The surface that the nanobody covered on the Hpt domain-containing protein from Arcobacter sp. FWKO B was almost entirely helical, with one phenylalanine contributed by a loop. Exposed leucines and other nonpolar side chains lay there among polar and charged ones. Both the structures and the effect of each substitution on binding came from computational prediction, and neither was measured.

Target sequence: MIMNKKIDFNYLADELDFEIQDVKMLFNLFITNSLEMISKLKQYAKEKKYEQLYISAHALKGSASNLLFDEIYNKAKEIEIKAQNNEEVDYTQEIQAIENIILELKKNNKTE

Starting nanobody: EVQLQASGGGLVQAGGSLRLSCAASGRLFSFYDMAWFRQAPGKEREFVTAISWNGGSTSYTDSVKGRFTISRDNAKNTVYLEMNSLKPEDTAVYYCATVLFGDRGLWPYPEYYQYWGQGTQVTVSS

Co-folded model of the target and the binder:
């Protein structure tokens, strides 16, 4: 659950039935991994490699779903569907919107 | 960061058996899907099998079904590939790979995996 881009880690751990320490570590991995996925999404969109774009969007969608990040999930799903259909649309703004959400999550939820 | 070390390869006669191991580092290994890929000389790396992070799901490429079995022991941070009834066409370098949580629908795609082991050679003679 994301409230003002702040995560209630106790709530998230309870919802996932995970230990809170593990959830915090999984969150940090999500941030690192999703920024790498964003880079791939941008590259594949620019190169019009729609199969690779689909795979990367699907992976990001699944990653967000596992930690209940619904806004990222929904935006990645939109990219996934369009890429699966080989739609020649402007993916740049949608990808940037996801990146902005990830960066706000990173900024507002630093764990040590 | 996950480090993977594959082992257990070797030379075996057709019809023989081998057991491959993939040992993983890291506290969070129990949240990672694991897969085996193989690559014969001059061929692209191909999917062999995968197992979900919680062990609840597995998948096998058709050519190994009934002969190969994947399993995992999260207490030892290790995934195993039991290979029986080996054939010369099974000759390849076998690589383990992993991805956090993972999605069964993406298991066959090498680009889906974040970390890869160095591989272990399996050679099956006639």

Residues are numbered sequentially along each chain, without an antibody numbering scheme. At the start, the binder's CDR1 lay over target F18, D22, M25, L26 and L29, and CDR2 also touched F18. The long CDR3 stretched from that patch across target N33 and N66 to I55, H58 and A59. Each candidate was made from, and compared with, the current lead, which was initially this nanobody.

The first candidate was L106F/Y115H. In the binder's CDR3, L106 had rested on target H58 and A59, while Y115 had no stable contact. Computed binding went up, and the pair entered the current lead. F106 lay against target Y54, I55 and H58, and H115 grazed N33 and E36. A broad ring may suit that partly aromatic patch better than leucine does, although this comparison could not divide the credit between the substitutions.

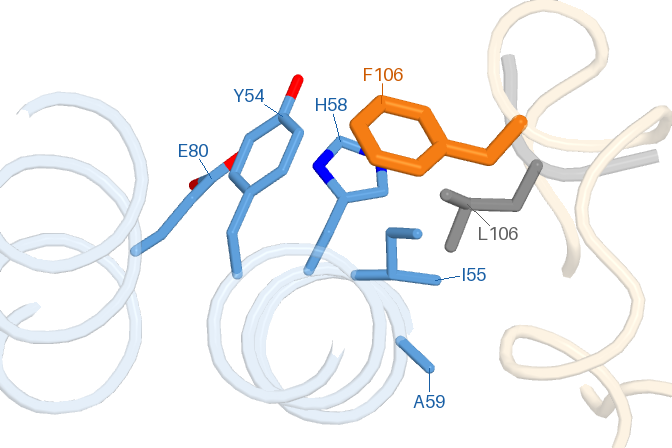
L106F beside target Y54, I55, H58 and A59, with the old side chain in gray, the new one in orange and target residues in blue. Here and below, any dashes link polar atoms that lie close in one sampled model; the text follows the consensus of the predictions, so the two can differ.

D103G/F106L changed two CDR3 residues: D103, which packed against target H58 and hydrogen-bonded to it, and F106, which covered Y54, I55 and H58. Predicted affinity decreased sharply. G103 only brushed H58, and L106 kept I55 and H58 but no longer reached Y54. Losing a hydrogen bond and an aromatic contact together probably loosened this part of the loop.

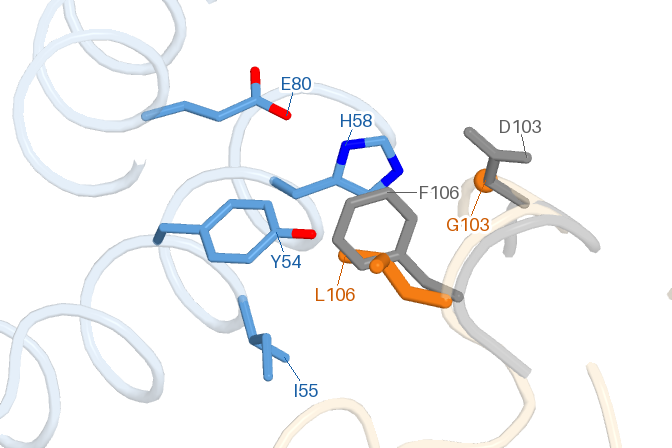
D103G/F106L near target Y54, I55 and H58.

In CDR1, F31I replaced a ring that sat on target F18 and L26. The predicted effect was strongly negative. The complex could not be modelled with confidence, so there were no new contacts to interpret. Isoleucine branches close to the backbone and may be a poor substitute for a flat ring here.

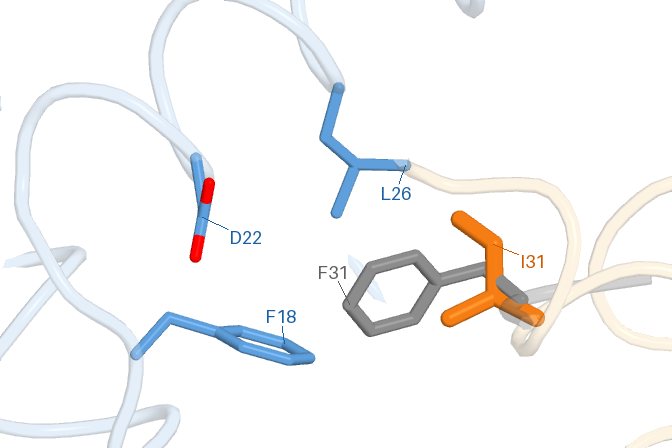
F31I with target F18, D22 and L26.

F31L put a different aliphatic residue in place of the same ring on target F18 and L26. This candidate ranked far lower. L31 still touched both residues, but binder F101 lost target L67, and gains elsewhere, including a salt bridge from binder R27 to target D22, did not compensate. With isoleucine and leucine both faring badly, the position seemed to need the size or shape of a ring as well as hydrophobicity.

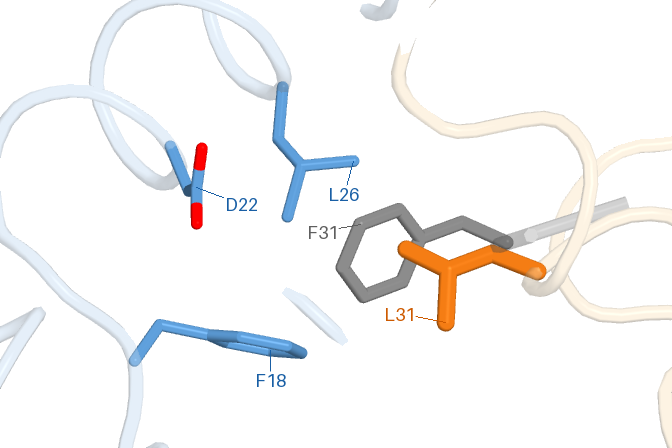
F31L with target F18, D22 and L26.

L100F enlarged a CDR3 residue that made only glancing contact with target L26, N33 and S63. Computed binding was essentially unchanged, and the substitution was not kept. F100 nevertheless settled against target L26, L29, F30, S63 and L67. There was evidently room for a ring, but the contacts did not explain why filling it brought no benefit.

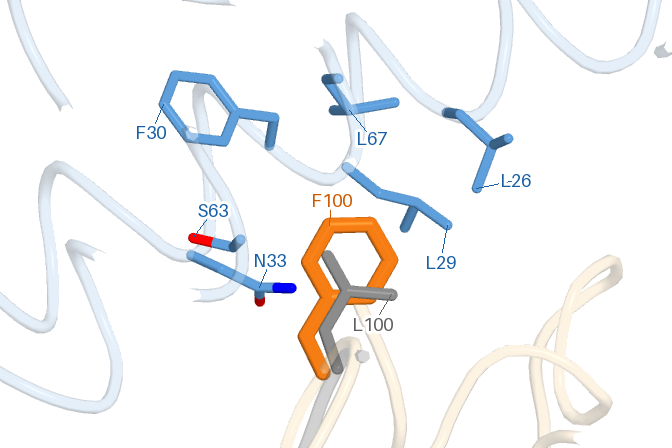
L100F among target L26, L29, F30, S63 and L67.

Y32L/M34V altered CDR1, where Y32 lay on target L29 and hydrogen-bonded to N33, and M34 made no lasting contact. Predicted affinity increased, and both substitutions were carried forward. L32 only skimmed L29, and V34 stayed out of the interface. Elsewhere, binder V2 in the framework came to rest on target L29, R27 formed its salt bridge with D22, and L100 packed against S63. The smaller side chains may have let their neighbours seat better, though neither was tested alone.

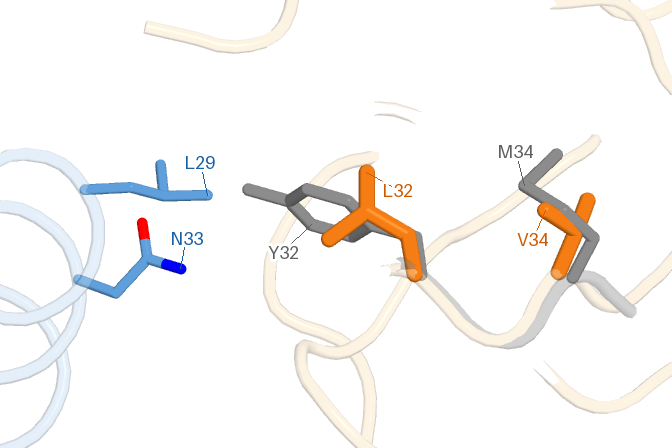
Y32L/M34V near target L29 and N33.

L28M/Y113G involved both ends of the binding loops. L28 in CDR1 nestled among target M25, L26 and L29, while Y113 in CDR3 just reached K40. The candidate ranked lower. M28 retained M25 and L29 but lost L26, and G113 made a backbone hydrogen bond to K40. Either a poorer fit of methionine or a more flexible CDR3 could have been responsible.

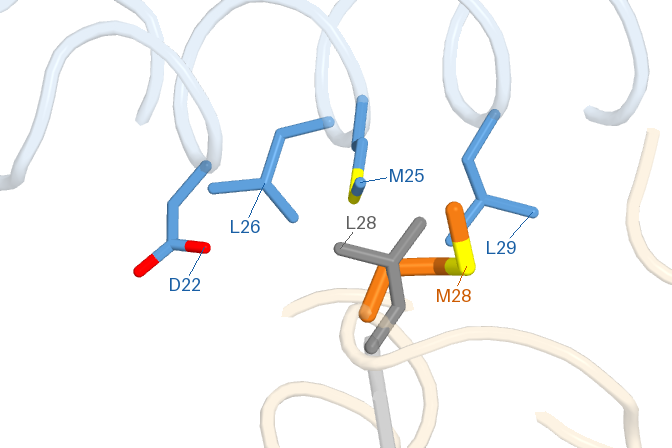
L28M with target M25, L26 and L29.

W53R exchanged a CDR2 tryptophan, by then only marginally in contact with target F18, for a charged residue. The predicted effect was positive, so R53 joined the current lead. The arginine had no consistent partner on the target, while binder L100 traded its packing on S63 for a backbone hydrogen bond to it. Tryptophan was apparently dispensable at this edge, but no direct contact accounted for the gain.

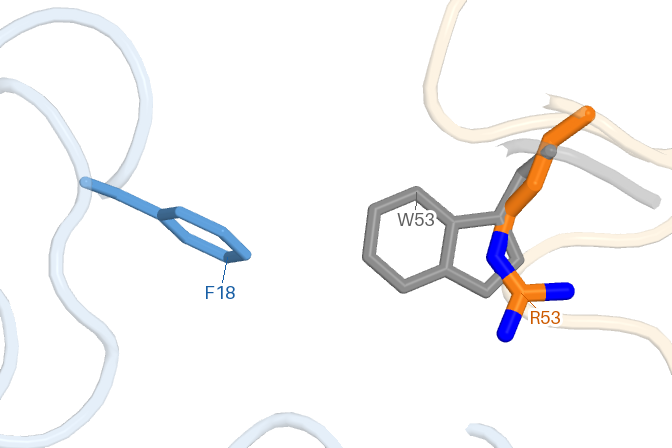
W53R near target F18.

F106L/H115Y restored two starting residues, removing the ring on target Y54, I55 and H58 and a histidine that now hydrogen-bonded to N33. Computed binding went down steeply. L106 had no settled contact, and its binder neighbour W107 took over Y54 and I55. Y115 leaned on target L29 and N33 without the hydrogen bond. CDR3 seemed to have rearranged, with the substitute packing unable to make up for what was lost.

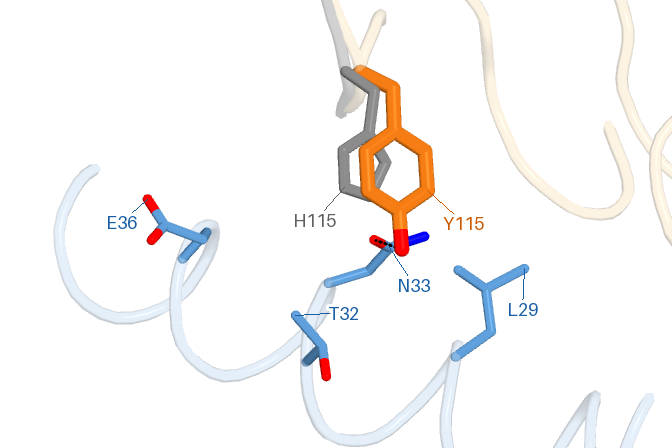
H115Y near target L29, N33 and E36.

Y113P placed proline at the CDR3 position where tyrosine lightly touched target K40. Predicted affinity decreased. P113 and binder E111 each formed a backbone hydrogen bond to K40, and binder L100 gained target F30. Both the glycine and the proline candidates had thus bonded to K40 and still lost ground, which suggested that tyrosine might help to shape the loop, a role its slight target contact would not reveal.

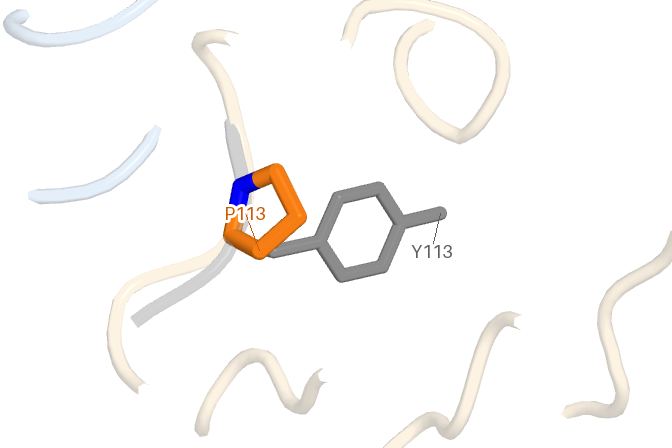
Y113P, with no target residue close enough to be drawn.

F31L was then made in the updated lead, where the phenylalanine touched target F18, D22 and L26. The predicted effect was again strongly negative. L31 held F18 and L26 but not D22, while binder F101 lost both F18 and L67, and L100 lost its bond to S63. Since F101 suffered in both F31L candidates, the ring in CDR1 may also have helped to position this CDR3 side chain.

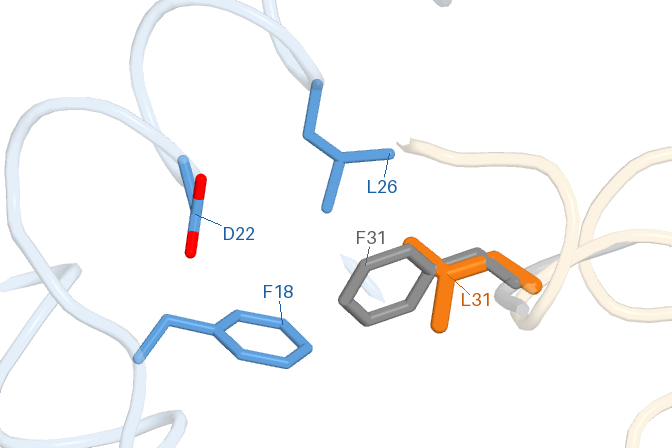
F31L in the updated lead, with target F18, D22 and L26.

D103G/F106L was also repeated, again removing the aspartate bonded to target H58 and the ring over Y54, I55 and H58. It ranked far below the current lead. G103 grazed H58 and G62, L106 lost any regular contact, and binder W107 moved onto Y54 and I55. The same shift had accompanied F106L/H115Y, consistent with F106 helping to hold this stretch of CDR3 in place.

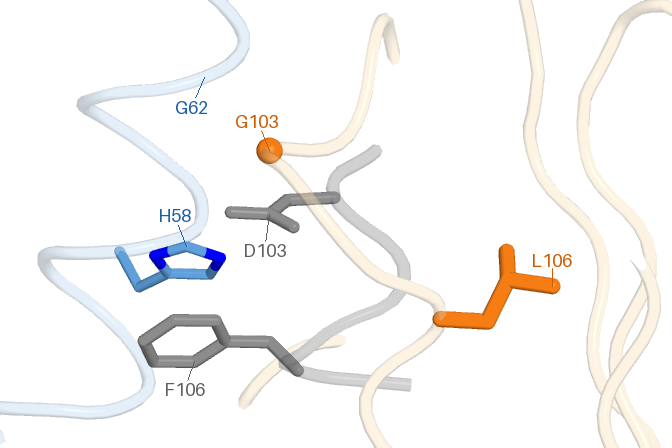
D103G/F106L near target H58 and G62, with the old binder laid onto the new pose.

F31Y/D103N made two conservative changes, to the ring on target F18, D22 and L26 and to the aspartate bonded to H58. Computed binding went down. Y31 preserved the packing and added a hydrogen bond to D22, whereas N103 lost the bond to H58 and scarcely touched it. Binder L100 also lost its bond to S63. A carboxylate may be a better partner for this histidine than a neutral amide, but a cost from the tyrosine could not be excluded.

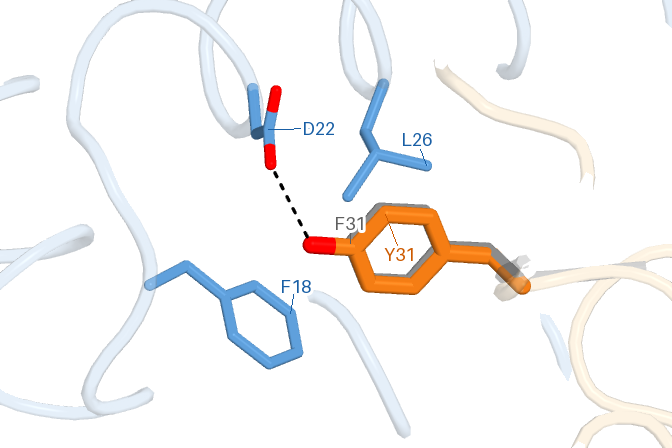
F31Y with target F18, D22 and L26.

Y109F removed the hydroxyl from a CDR3 tyrosine lying on target I55. Predicted affinity held about level, and the current lead kept its tyrosine. F109 lay on I55 as before, so the contact appeared to depend on the ring, with little help from the hydroxyl.

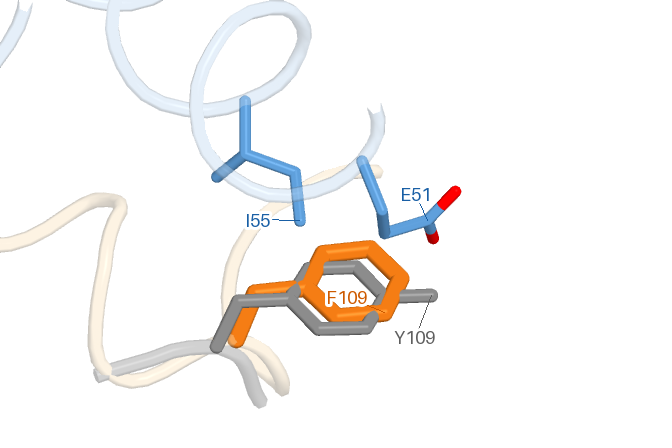
Y109F beside target E51 and I55.

F101P replaced the CDR3 ring that spanned target F18, L26, N66 and L67. The candidate ranked much lower. P101 offered only a backbone hydrogen bond to N66, and farther along the loop, binder D103 lost its bond to H58 and Y112 lost I55. Proline probably both left a nonpolar patch uncovered and constrained the backbone in a way that disturbed other contacts.

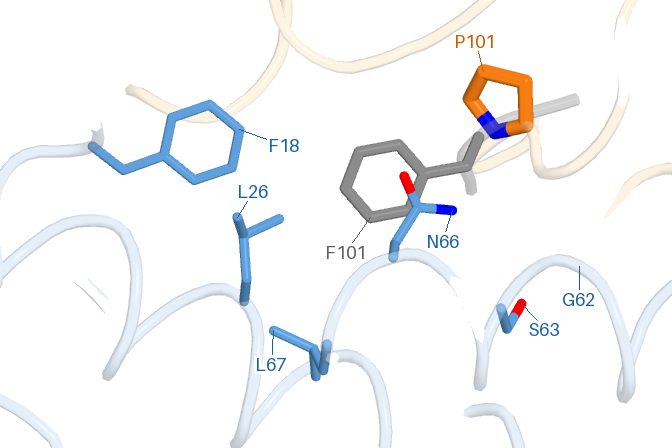
F101P among target F18, L26, N66 and L67.

P108D changed a CDR3 proline that had no persistent contact with the target. Computed binding went up, and D108 became part of the current lead. The aspartate made no stable contact either, and binder L100 lost its backbone bond to target S63. The contacts left the gain unexplained, although a freer backbone or a more polar surface on the loop might have helped.

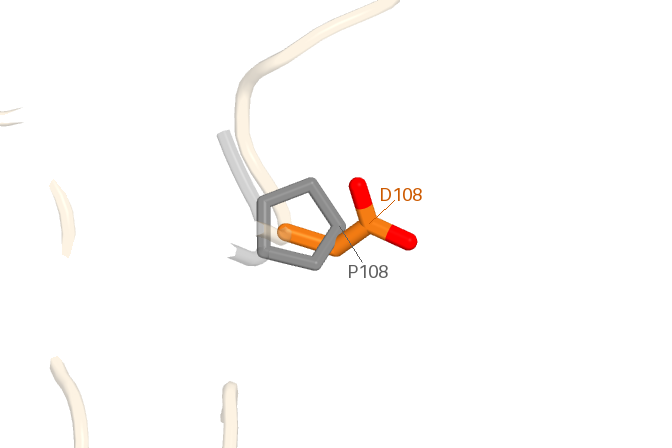
P108D, with no target residue near enough to be drawn.

L100P/E111D altered CDR3 at L100, which rested on target L29, and at E111, which rested on Q52. The predicted effect was negative. P100 made only faint contact with L29, N33 and N66, and the adjacent binder F101 lost L67. D111 kept Q52 and added a hydrogen bond to target Y44. Proline may have unsettled the packing around F101 by more than the new bond could repay, but the two effects were not separated.

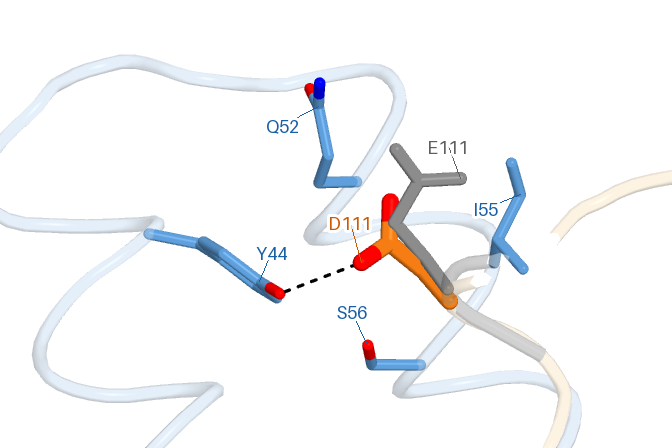
E111D near target Y44 and Q52.

F106L was made on its own, replacing the ring that covered target Y54, I55 and H58. Predicted affinity decreased. L106 touched the same residues, so the difference probably lay in how well each side chain covered them. This isolated the preference for phenylalanine. The loss was smaller than when F106L had come with D103G or H115Y, hinting that D103 and H115 also contributed, although those comparisons involved earlier leads.

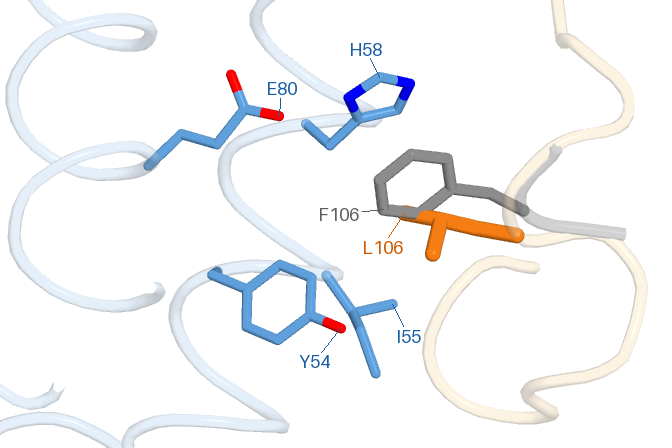
F106L with target Y54, I55 and H58.

Y112D put a short acidic residue in place of a CDR3 tyrosine that lay across target I55, H58 and A59. Computed binding went down sharply. D112 was left with only slight contact to those residues. Aspartate probably could not cover this largely nonpolar surface, and bringing a charge close to it may have added a desolvation cost.

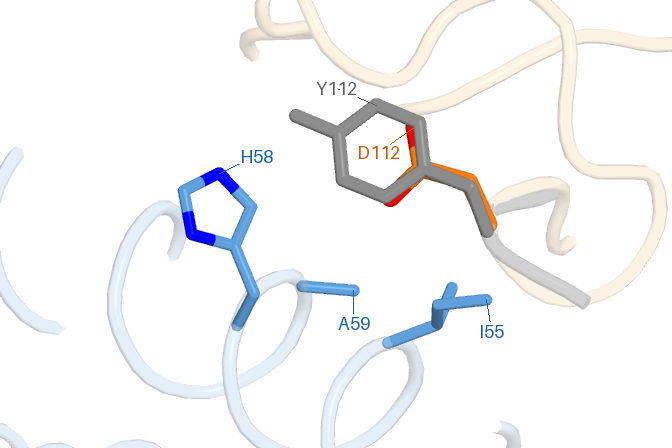
Y112D with target I55, H58 and A59.

The best design overall was the lead that carried Y32L/M34V/W53R/L106F/P108D/Y115H. It ranked far higher than the starting nanobody, and its interface was predicted with confidence.

Final nanobody: EVQLQASGGGLVQAGGSLRLSCAASGRLFSFLDVAWFRQAPGKEREFVTAISRNGGSTSYTDSVKGRFTISRDNAKNTVYLEMNSLKPEDTAVYYCATVLFGDRGFWDYPEYYQHWGQGTQVTVSS

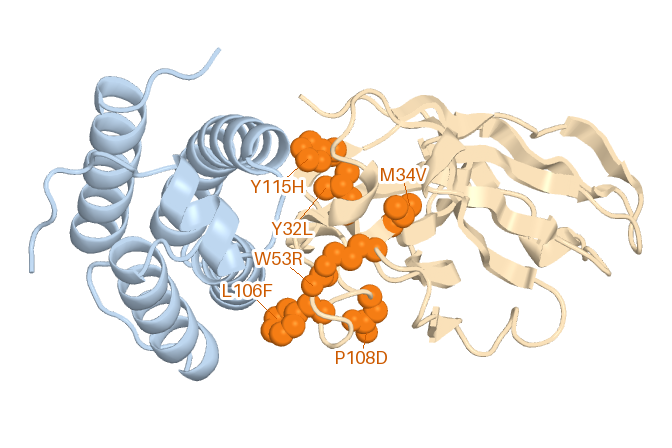
The whole final complex, with the target in pale blue, the binder in pale orange and the side chains that differ from the start as orange spheres.

The predictions favored aromatic side chains on two patches of this target. On one, binder F31 and F101 shared target F18 and L26, with F101 extending to N66 and L67, and L28 and L100 covered the nearby L29. On the other, binder F106 and Y112 covered target Y54, I55, H58 and A59 between them, while either tyrosine or phenylalanine served at 109. Polar contacts completed the modelled interface: binder R27 with target D22, D103 with H58, and Q114 and H115 with N33. The support for aspartate at 103 and histidine at 115 came only from paired substitutions. Outside the main contacts, the predictions favored arginine at 53, aspartate at 108 and the smaller pair L32 and V34, for reasons that remained uncertain.

They disfavored leucine or isoleucine at binder position 31, leucine at 106, aspartate at 112, and proline at 101 or 113. Extra packing or a new hydrogen bond was no guarantee of higher predicted affinity, particularly when an established ring contact was given up in exchange.